# Antibody substitutions against a Baekduia winged helix-turn-helix protein

The starting design was an antibody Fv directed at a winged helix-turn-helix domain-containing protein from Baekduia.

Target: MKDLLNSHRRDTRMGEHEDVWSGPGSMLDPDFLSALGHPARLQALVLFEQRPASARELAALVDLSPSATLYHVRKLRDAGLIEQVDSRQRRAFVERVWRTSTTGWADVERMLTDVAARTP

Starting design: VH: EVQLVESGGGLVQPGGSLRLSCAASGFLVLLYNIHWVRQAPGKGLEWVASILTILGYISYADSVKGRFTISADTSKNTAYLQMNSLRAEDTAVYYCAREDRSRDERPPIKVLAYWGQGTLVTVSS VL: DIQMTQSPSSLSASVGDRVTITCRASQSISNYLAWYQQKPGKAPKLLIYSASSLQSGVPSRFSGSRSGTDFTLTISSLQPEDFATYYCQQSYSTRTTFGQGTKVEIK

Predicted complex (target, then binder):
Amino acid sequence: MKDLLNSHRRDTRMGEHEDVWSGPGSMLDPDFLSALGHPARLQALVLFEQRPASARELAALVDLSPSATLYHVRKLRDAGLIEQVDSRQRRAFVERVWRTSTTGWADVERMLTDVAARTP
Amino acid sequence: EVQLVESGGGLVQPGGSLRLSCAASGFLVLLYNIHWVRQAPGKGLEWVASILTILGYISYADSVKGRFTISADTSKNTAYLQMNSLRAEDTAVYYCAREDRSRDERPPIKVLAYWGQGTLVTVSS
Amino acid sequence: DIQMTQSPSSLSASVGDRVTITCRASQSISNYLAWYQQKPGKAPKLLIYSASSLQSGVPSRFSGSRSGTDFTLTISSLQPEDFATYYCQQSYSTRTTFGQGTKVEIK
Repeated sequence: MKDLLNSHRRDTRMGEHEDVWSGPGSMLDPDFLSALGHPARLQALVLFEQRPASARELAALVDLSPSATLYHVRKLRDAGLIEQVDSRQRRAFVERVWRTSTTGWADVERMLTDVAARTP
Repeated sequence: EVQLVESGGGLVQPGGSLRLSCAASGFLVLLYNIHWVRQAPGKGLEWVASILTILGYISYADSVKGRFTISADTSKNTAYLQMNSLRAEDTAVYYCAREDRSRDERPPIKVLAYWGQGTLVTVSS
Repeated sequence: DIQMTQSPSSLSASVGDRVTITCRASQSISNYLAWYQQKPGKAPKLLIYSASSLQSGVPSRFSGSRSGTDFTLTISSLQPEDFATYYCQQSYSTRTTFGQGTKVEIK
């Protein structure tokens, strides 16, 4: 947990922080566990909770390539943690606008708060 | 169960320094925008600074920029306000507050729904 | 910064009166306006968000409205527990600002 929260943008794995995944019930969903495996995903969840935003806006914040950023956005979408709430026409492309889902935010906040409370 | 407790206030001479703490419980400081708001005796509310740690967002009021530094220690779940070069006009009760958002609006409306009880800072000779 | 000009600075009213407090923004802030109540020795308490939405647990005698850059807090029938100072706050800018406050005194 602590190392995930302290990591900014790293290509290293998250396996060193196994106790992040020790929560019971809904936290054992494979898609949920996979979605929390990278610091950029937590930053994305907070950004999209702060305000609706696109993958491009996320890429500027997390200093990742567009393709790496889009990969993380897709993982969050597939896990049900973010939802599309708008789209913008930009020249020849449609830009999708994301928000953190109500259920997804509640689950992430509860998991992180529970782990912090159990770690003396 | 969201709680914020300020501490670190006291009497200090002009030009001095003081560090205020805002200890949070019931939520993670890392994930929320935390604000400092002050109120001089008999006066109104004045926003001072804010921090959203996980995104690296920090903002200051012009009246304190360059003299005050907001920070957080996520391992202690605590936000801080380091106050340097203190002046008599910095005398106030200092509150910390957590920003909440209405999820029904687009974009979300931001409000200060949770406040501590404040800590008094007195700057005098 | 966005200036929030609040009026009146104080008023006196009797229990049961309708009380109106106004707040004017120096520029458009959409509906990013909140109202707070503060009693002596206490932290502020959120009453209204989004200019007109009532916070949970706040009595229905409180209401808010917007006309352009003018915002109004109304107490439809003043109660003894409503004597307090009221503040508006804009959250349109990251550099949020408060009005000067309106002290409501019971006659």

Numbering runs sequentially along each chain. All structures and binding effects were estimated by modeling, and none was tested experimentally.

The heavy chain formed the interface. CDR-H1 lay against the target helix carrying W105, E109 and L112, while CDR-H2 covered helical target residues L42, Q43, V46 and L47. CDR-H3 made polar contacts with target E49, Q50, T100 and T102. Each variant was built on and compared with the template, the best design up to that point.

## Heavy-chain L31P/Y32S

Heavy-chain L31 packed against target L42, W105 and L112, and heavy-chain Y32 hydrogen-bonded to target E109. The L31P/Y32S variant was predicted to perform far worse than the template. No reliable pose emerged. Lost packing, a lost hydrogen bond or proline's backbone constraint could each have contributed.

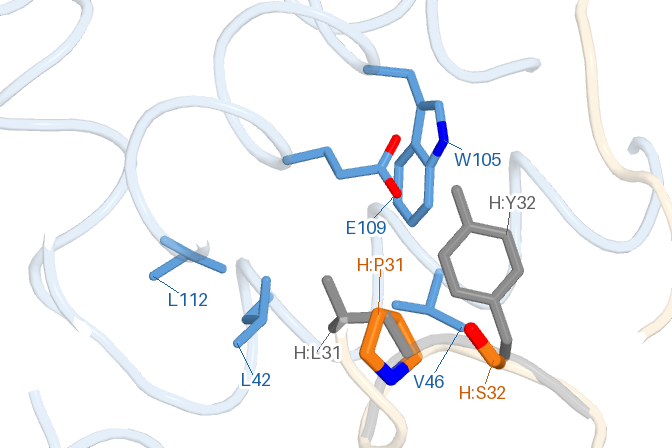
Heavy-chain L31P/Y32S overlaid on the template's pose near target L42, W105, E109 and L112, with old side chains gray, new ones orange and target residues blue. Here and below, any dashes link polar atoms that lie close in one sampled model; the description keeps to bonds found in a majority of the models.

## Heavy-chain Y32L/R106V

Heavy-chain Y32 contacted target E109, while heavy-chain R106 sat near the similarly charged target R99. The binder bearing Y32L/R106V was predicted to stick about as well as the template, which was kept. In a shifted pose, the leucine met target W105 and the valine target P52, but heavy-chain R103 lost target T102. Gains and losses may have canceled.

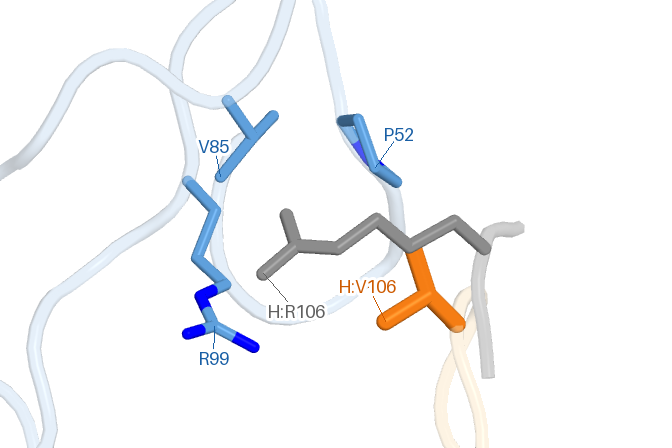
Heavy-chain R106V near target P52, V85 and R99.

## Heavy-chain Y57R

Heavy-chain Y57, in CDR-H2, grazed target L47 and L61. Y57R made predicted binding far weaker. The complex could not be modeled confidently, perhaps because a charge suited these leucines poorly and approached target R51.

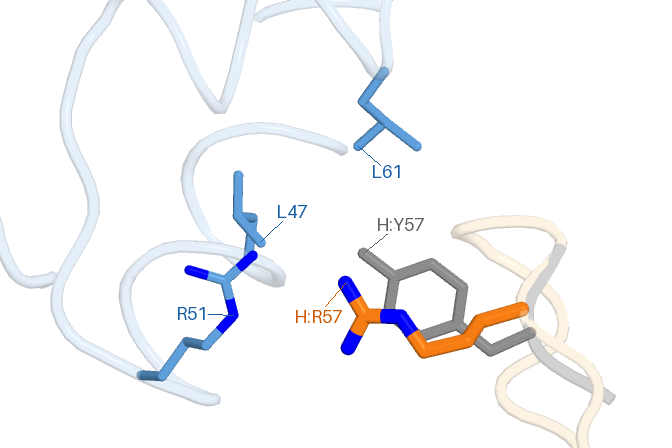
Heavy-chain Y57R near target L47, R51 and L61.

## Heavy-chain L55V/R103Y

Heavy-chain L55 packed against target Q43, V46, L47 and L61. Heavy-chain R103 formed a salt bridge with target E49 and hydrogen bonds to target T102 and the T100 backbone. The L55V/R103Y variant was computed to perform far worse than the template. It had no dependable pose. Valine shortened a well-packed side chain and tyrosine removed a charge, but their effects could not be separated.

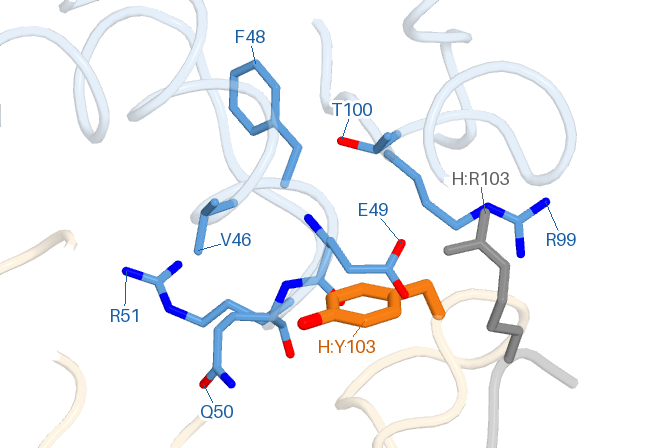
Heavy-chain R103Y overlaid on the template's pose near target E49, R99 and T100.

## Heavy-chain R101E

Heavy-chain R101 packed against target E49 and Q50, engaging E49 through both a salt bridge and a backbone hydrogen bond. The binder bearing R101E was expected to stick far worse than the template. Its placement was uncertain, plausibly because the glutamate repelled target E49.

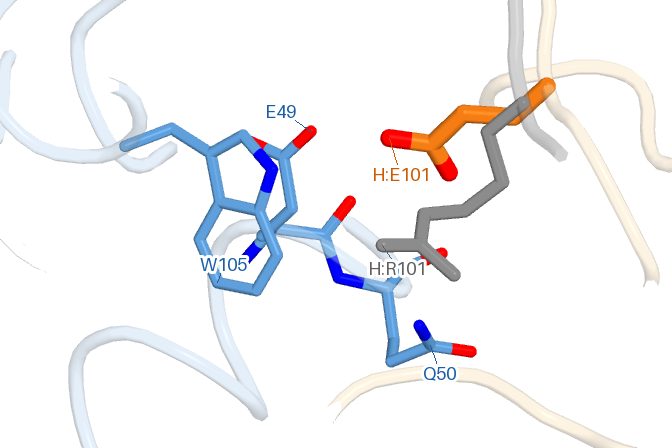
Heavy-chain R101E near target E49, Q50 and W105.

## Heavy-chain F27D

Heavy-chain F27 only brushed target E109 and T113. F27D made modeled binding far weaker. No convincing pose was found, and such slight contacts hardly explained the loss. Aspartate may have repelled target E109, or the ring may have supported the shape of CDR-H1.

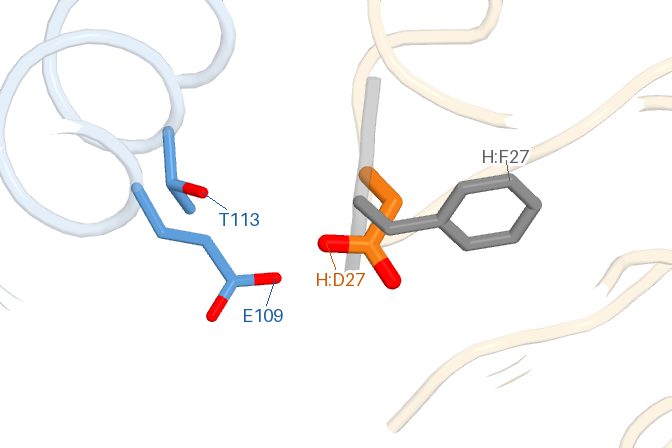
Heavy-chain F27D near target E109 and T113.

## Heavy-chain Y57F

This substitution removed the hydroxyl from heavy-chain Y57, at the edge of target L47 and L61. The Y57F variant was predicted to perform on par with the template and was not adopted. The pose shifted and the ring packed against target L61, suggesting the hydroxyl was dispensable.

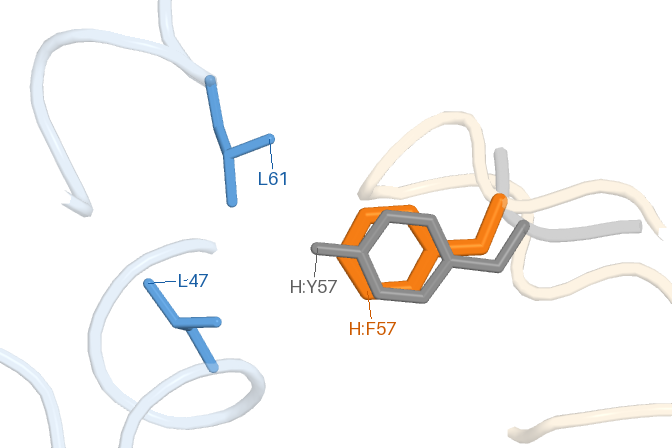
Heavy-chain Y57F near target L47 and L61.

## Heavy-chain L31D/Y57L

Heavy-chain L31 rested on target L42, W105 and L112, whereas heavy-chain Y57 lightly touched target L47 and L61. The binder bearing L31D/Y57L was predicted to stick far worse than the template. No trustworthy pose resulted. Burying aspartate in a hydrophobic patch seemed the likelier cause, though neither substitution was tried alone.

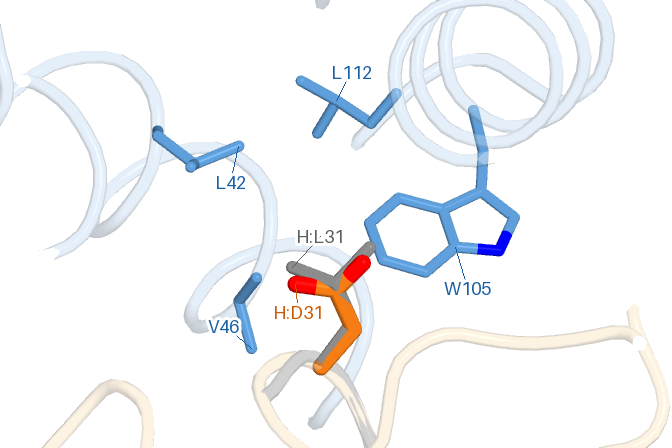
Heavy-chain L31D overlaid on the template's pose near target L42, W105 and L112.

## Heavy-chain Y57V

A small branched side chain replaced heavy-chain Y57 beside target L47 and L61. Y57V left computed binding about the same, and the template stayed. The pose moved and valine made no persistent target contact. The position apparently needed little packing, although it had not tolerated arginine.

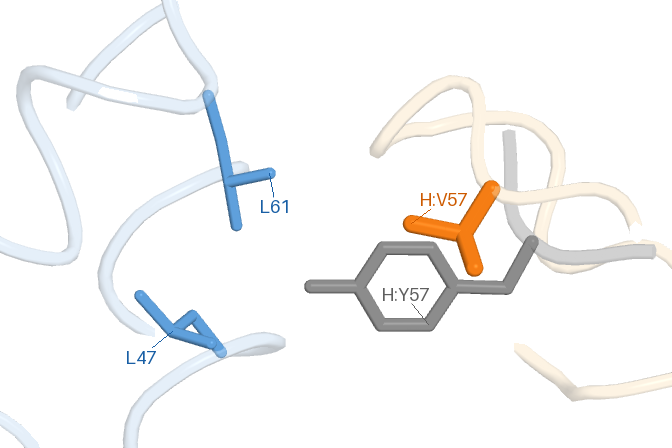
Heavy-chain Y57V near target L47 and L61.

## Heavy-chain I54M

Heavy-chain I54 packed against target L42, Q43 and V46, with a backbone hydrogen bond to Q43. The I54M variant was predicted to perform better and became the template. Methionine kept those contacts, while heavy-chain L31 traded target L42 for E109. The contacts did not clearly explain the gain.

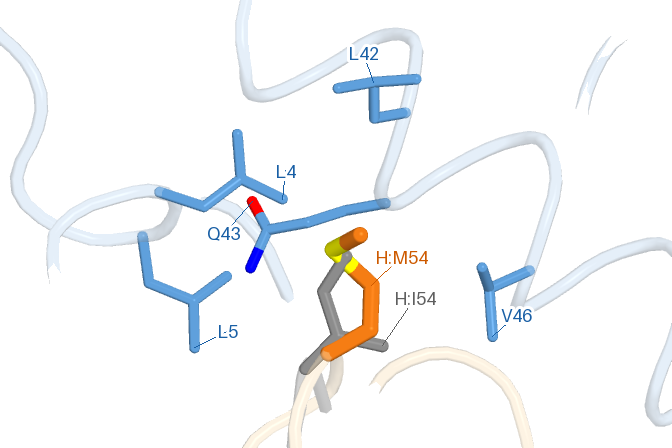
Heavy-chain I54M near target L42, Q43 and V46.

## Heavy-chain L30V

In this template, heavy-chain L30 packed against target M1. The binder bearing L30V was expected to stick about as well as the template and was set aside. Valine retained the contact, so leucine's extra length seemed unnecessary.

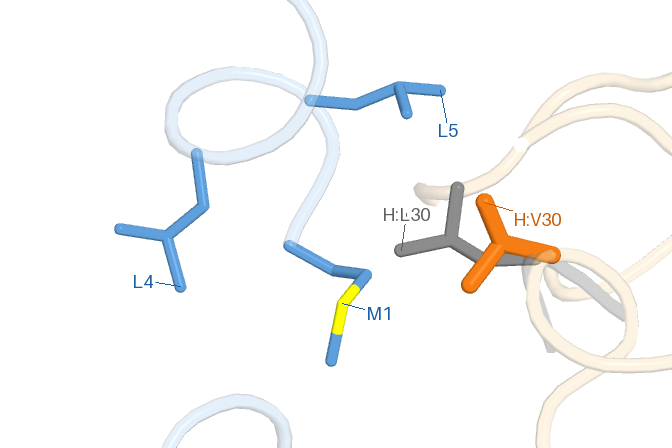
Heavy-chain L30V near target M1, L4 and L5.

## Heavy-chain L30F/R103L

Heavy-chain L30 touched target M1, and heavy-chain R103 made polar contacts with target E49, T100 and T102. L30F/R103L made predicted binding far weaker. In an altered pose, phenylalanine only skimmed target L42, and the new leucine kept just the packing against target T102. Losing the salt bridge and hydrogen bonds probably hurt, though the bulky ring could have shared the blame.

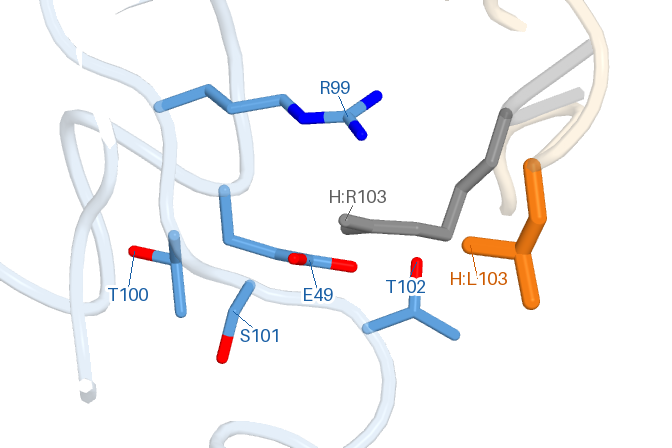
Heavy-chain R103L near target E49, R99, T100 and T102.

## Heavy-chain K110R

Heavy-chain K110 hydrogen-bonded to target Q50. The K110R variant was computed to perform on par with the template, which was retained. Arginine scarcely reached target Q50, and heavy-chain L52 lost its packing there, suggesting that these particular contacts were not decisive.

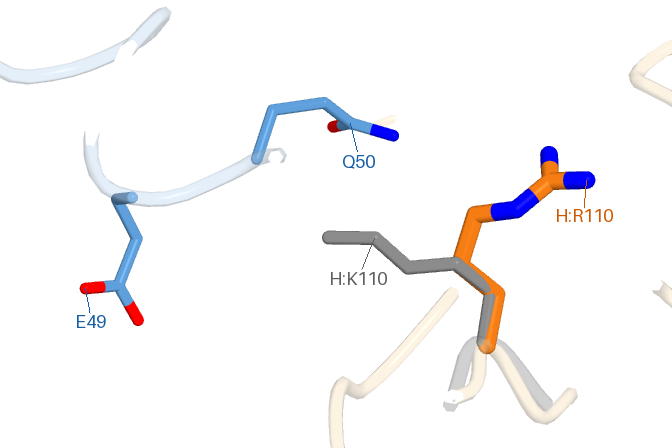
Heavy-chain K110R near target E49 and Q50.

## Heavy-chain R106L

Heavy-chain R106 still placed its positive charge close to target R99. The binder bearing R106L was predicted to stick better and became the template. The pose shifted, leucine packed against target P52 and V85, and heavy-chain R103 gained packing against target R99. Hydrophobic contact had likely replaced repulsion. The shorter valine, tried earlier alongside heavy-chain Y32L, had reached only target P52.

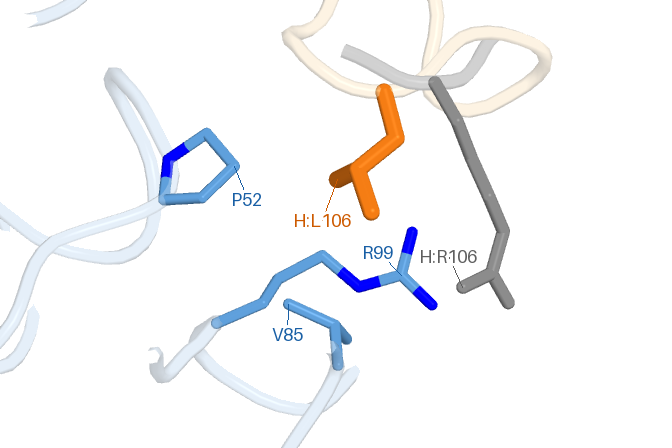
Heavy-chain R106L near target P52, V85 and R99, with the old binder overlaid on the new pose.

## Heavy-chain M54T/light-chain T94D

Heavy-chain M54 contacted target L42, Q43 and V46, while light-chain T94, in CDR-L3, had no lasting target contact. M54T/T94D made modeled binding stronger, and both substitutions entered the template. Threonine preserved the packing and backbone hydrogen bond, and aspartate made no stable contact. As the pose shifted, heavy-chain Y32 gained a hydrogen bond to target W105 and heavy-chain R101 packed against target Q50. This reseating may have helped, but neither substitution could be credited alone.

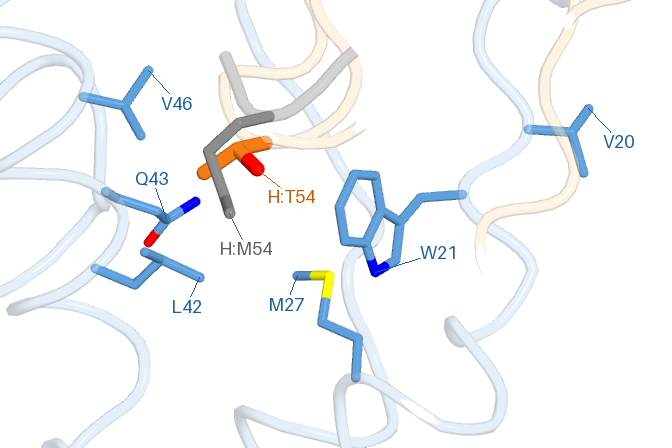
Heavy-chain M54T near target L42, Q43 and V46.

## Heavy-chain R101L

Heavy-chain R101 held its salt bridge to target E49 and packed against target E49 and Q50. The R101L variant was predicted to perform on par with the template and was not carried forward. Leucine kept the packing. The pose moved, bringing heavy-chain L28 onto target T113 and heavy-chain P108 onto target Q50, while heavy-chain Y32 lost its bond to target W105. The salt bridge thus seemed replaceable, pointing to repulsion as glutamate's earlier problem.

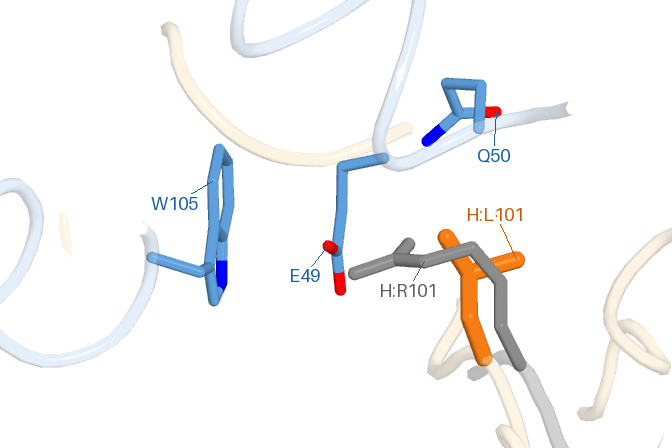
Heavy-chain R101L near target E49, Q50 and W105.

## The final design and what the predictions favored

The best design carried heavy-chain I54T/R106L and light-chain T94D. It was predicted to bind far better than the starting design, with a confidently modeled interface.

Final design: VH: EVQLVESGGGLVQPGGSLRLSCAASGFLVLLYNIHWVRQAPGKGLEWVASILTTLGYISYADSVKGRFTISADTSKNTAYLQMNSLRAEDTAVYYCAREDRSRDELPPIKVLAYWGQGTLVTVSS VL: DIQMTQSPSSLSASVGDRVTITCRASQSISNYLAWYQQKPGKAPKLLIYSASSLQSGVPSRFSGSRSGTDFTLTISSLQPEDFATYYCQQSYSDRTTFGQGTKVEIK

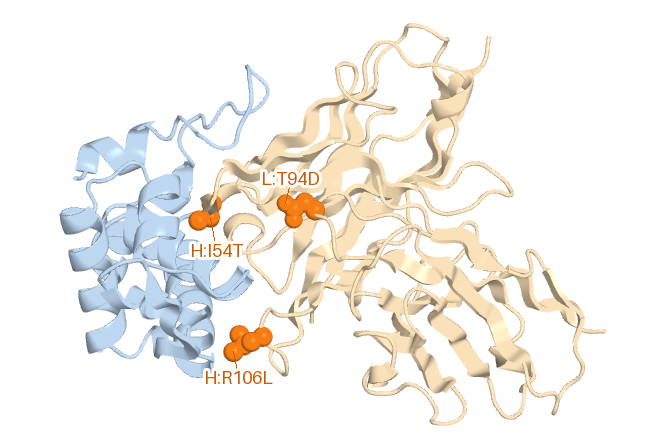
The final complex, with the target pale blue, the binder pale orange and side chains differing from the start as orange spheres.

The predictions favored hydrophobic packing on the target helices, with heavy-chain L28 and L31 near target L112 and heavy-chain L52 and L55 around target V46. Heavy-chain position 54 accepted isoleucine, methionine or threonine, each keeping the backbone hydrogen bond to target Q43. Heavy-chain position 57 accepted tyrosine, phenylalanine or valine.

In CDR-H3, the models favored leucine at heavy-chain position 106, against target P52 and V85, and either arginine or leucine at 101, beside target E49 and Q50. They also supported keeping heavy-chain R103 for its bonds to target E49, T100 and T102.

The clearest things to avoid were acidic residues at heavy-chain positions 27 and 101 and arginine at 57. Replacing heavy-chain L31, L55 or R103 also accompanied large predicted losses, though only in paired substitutions.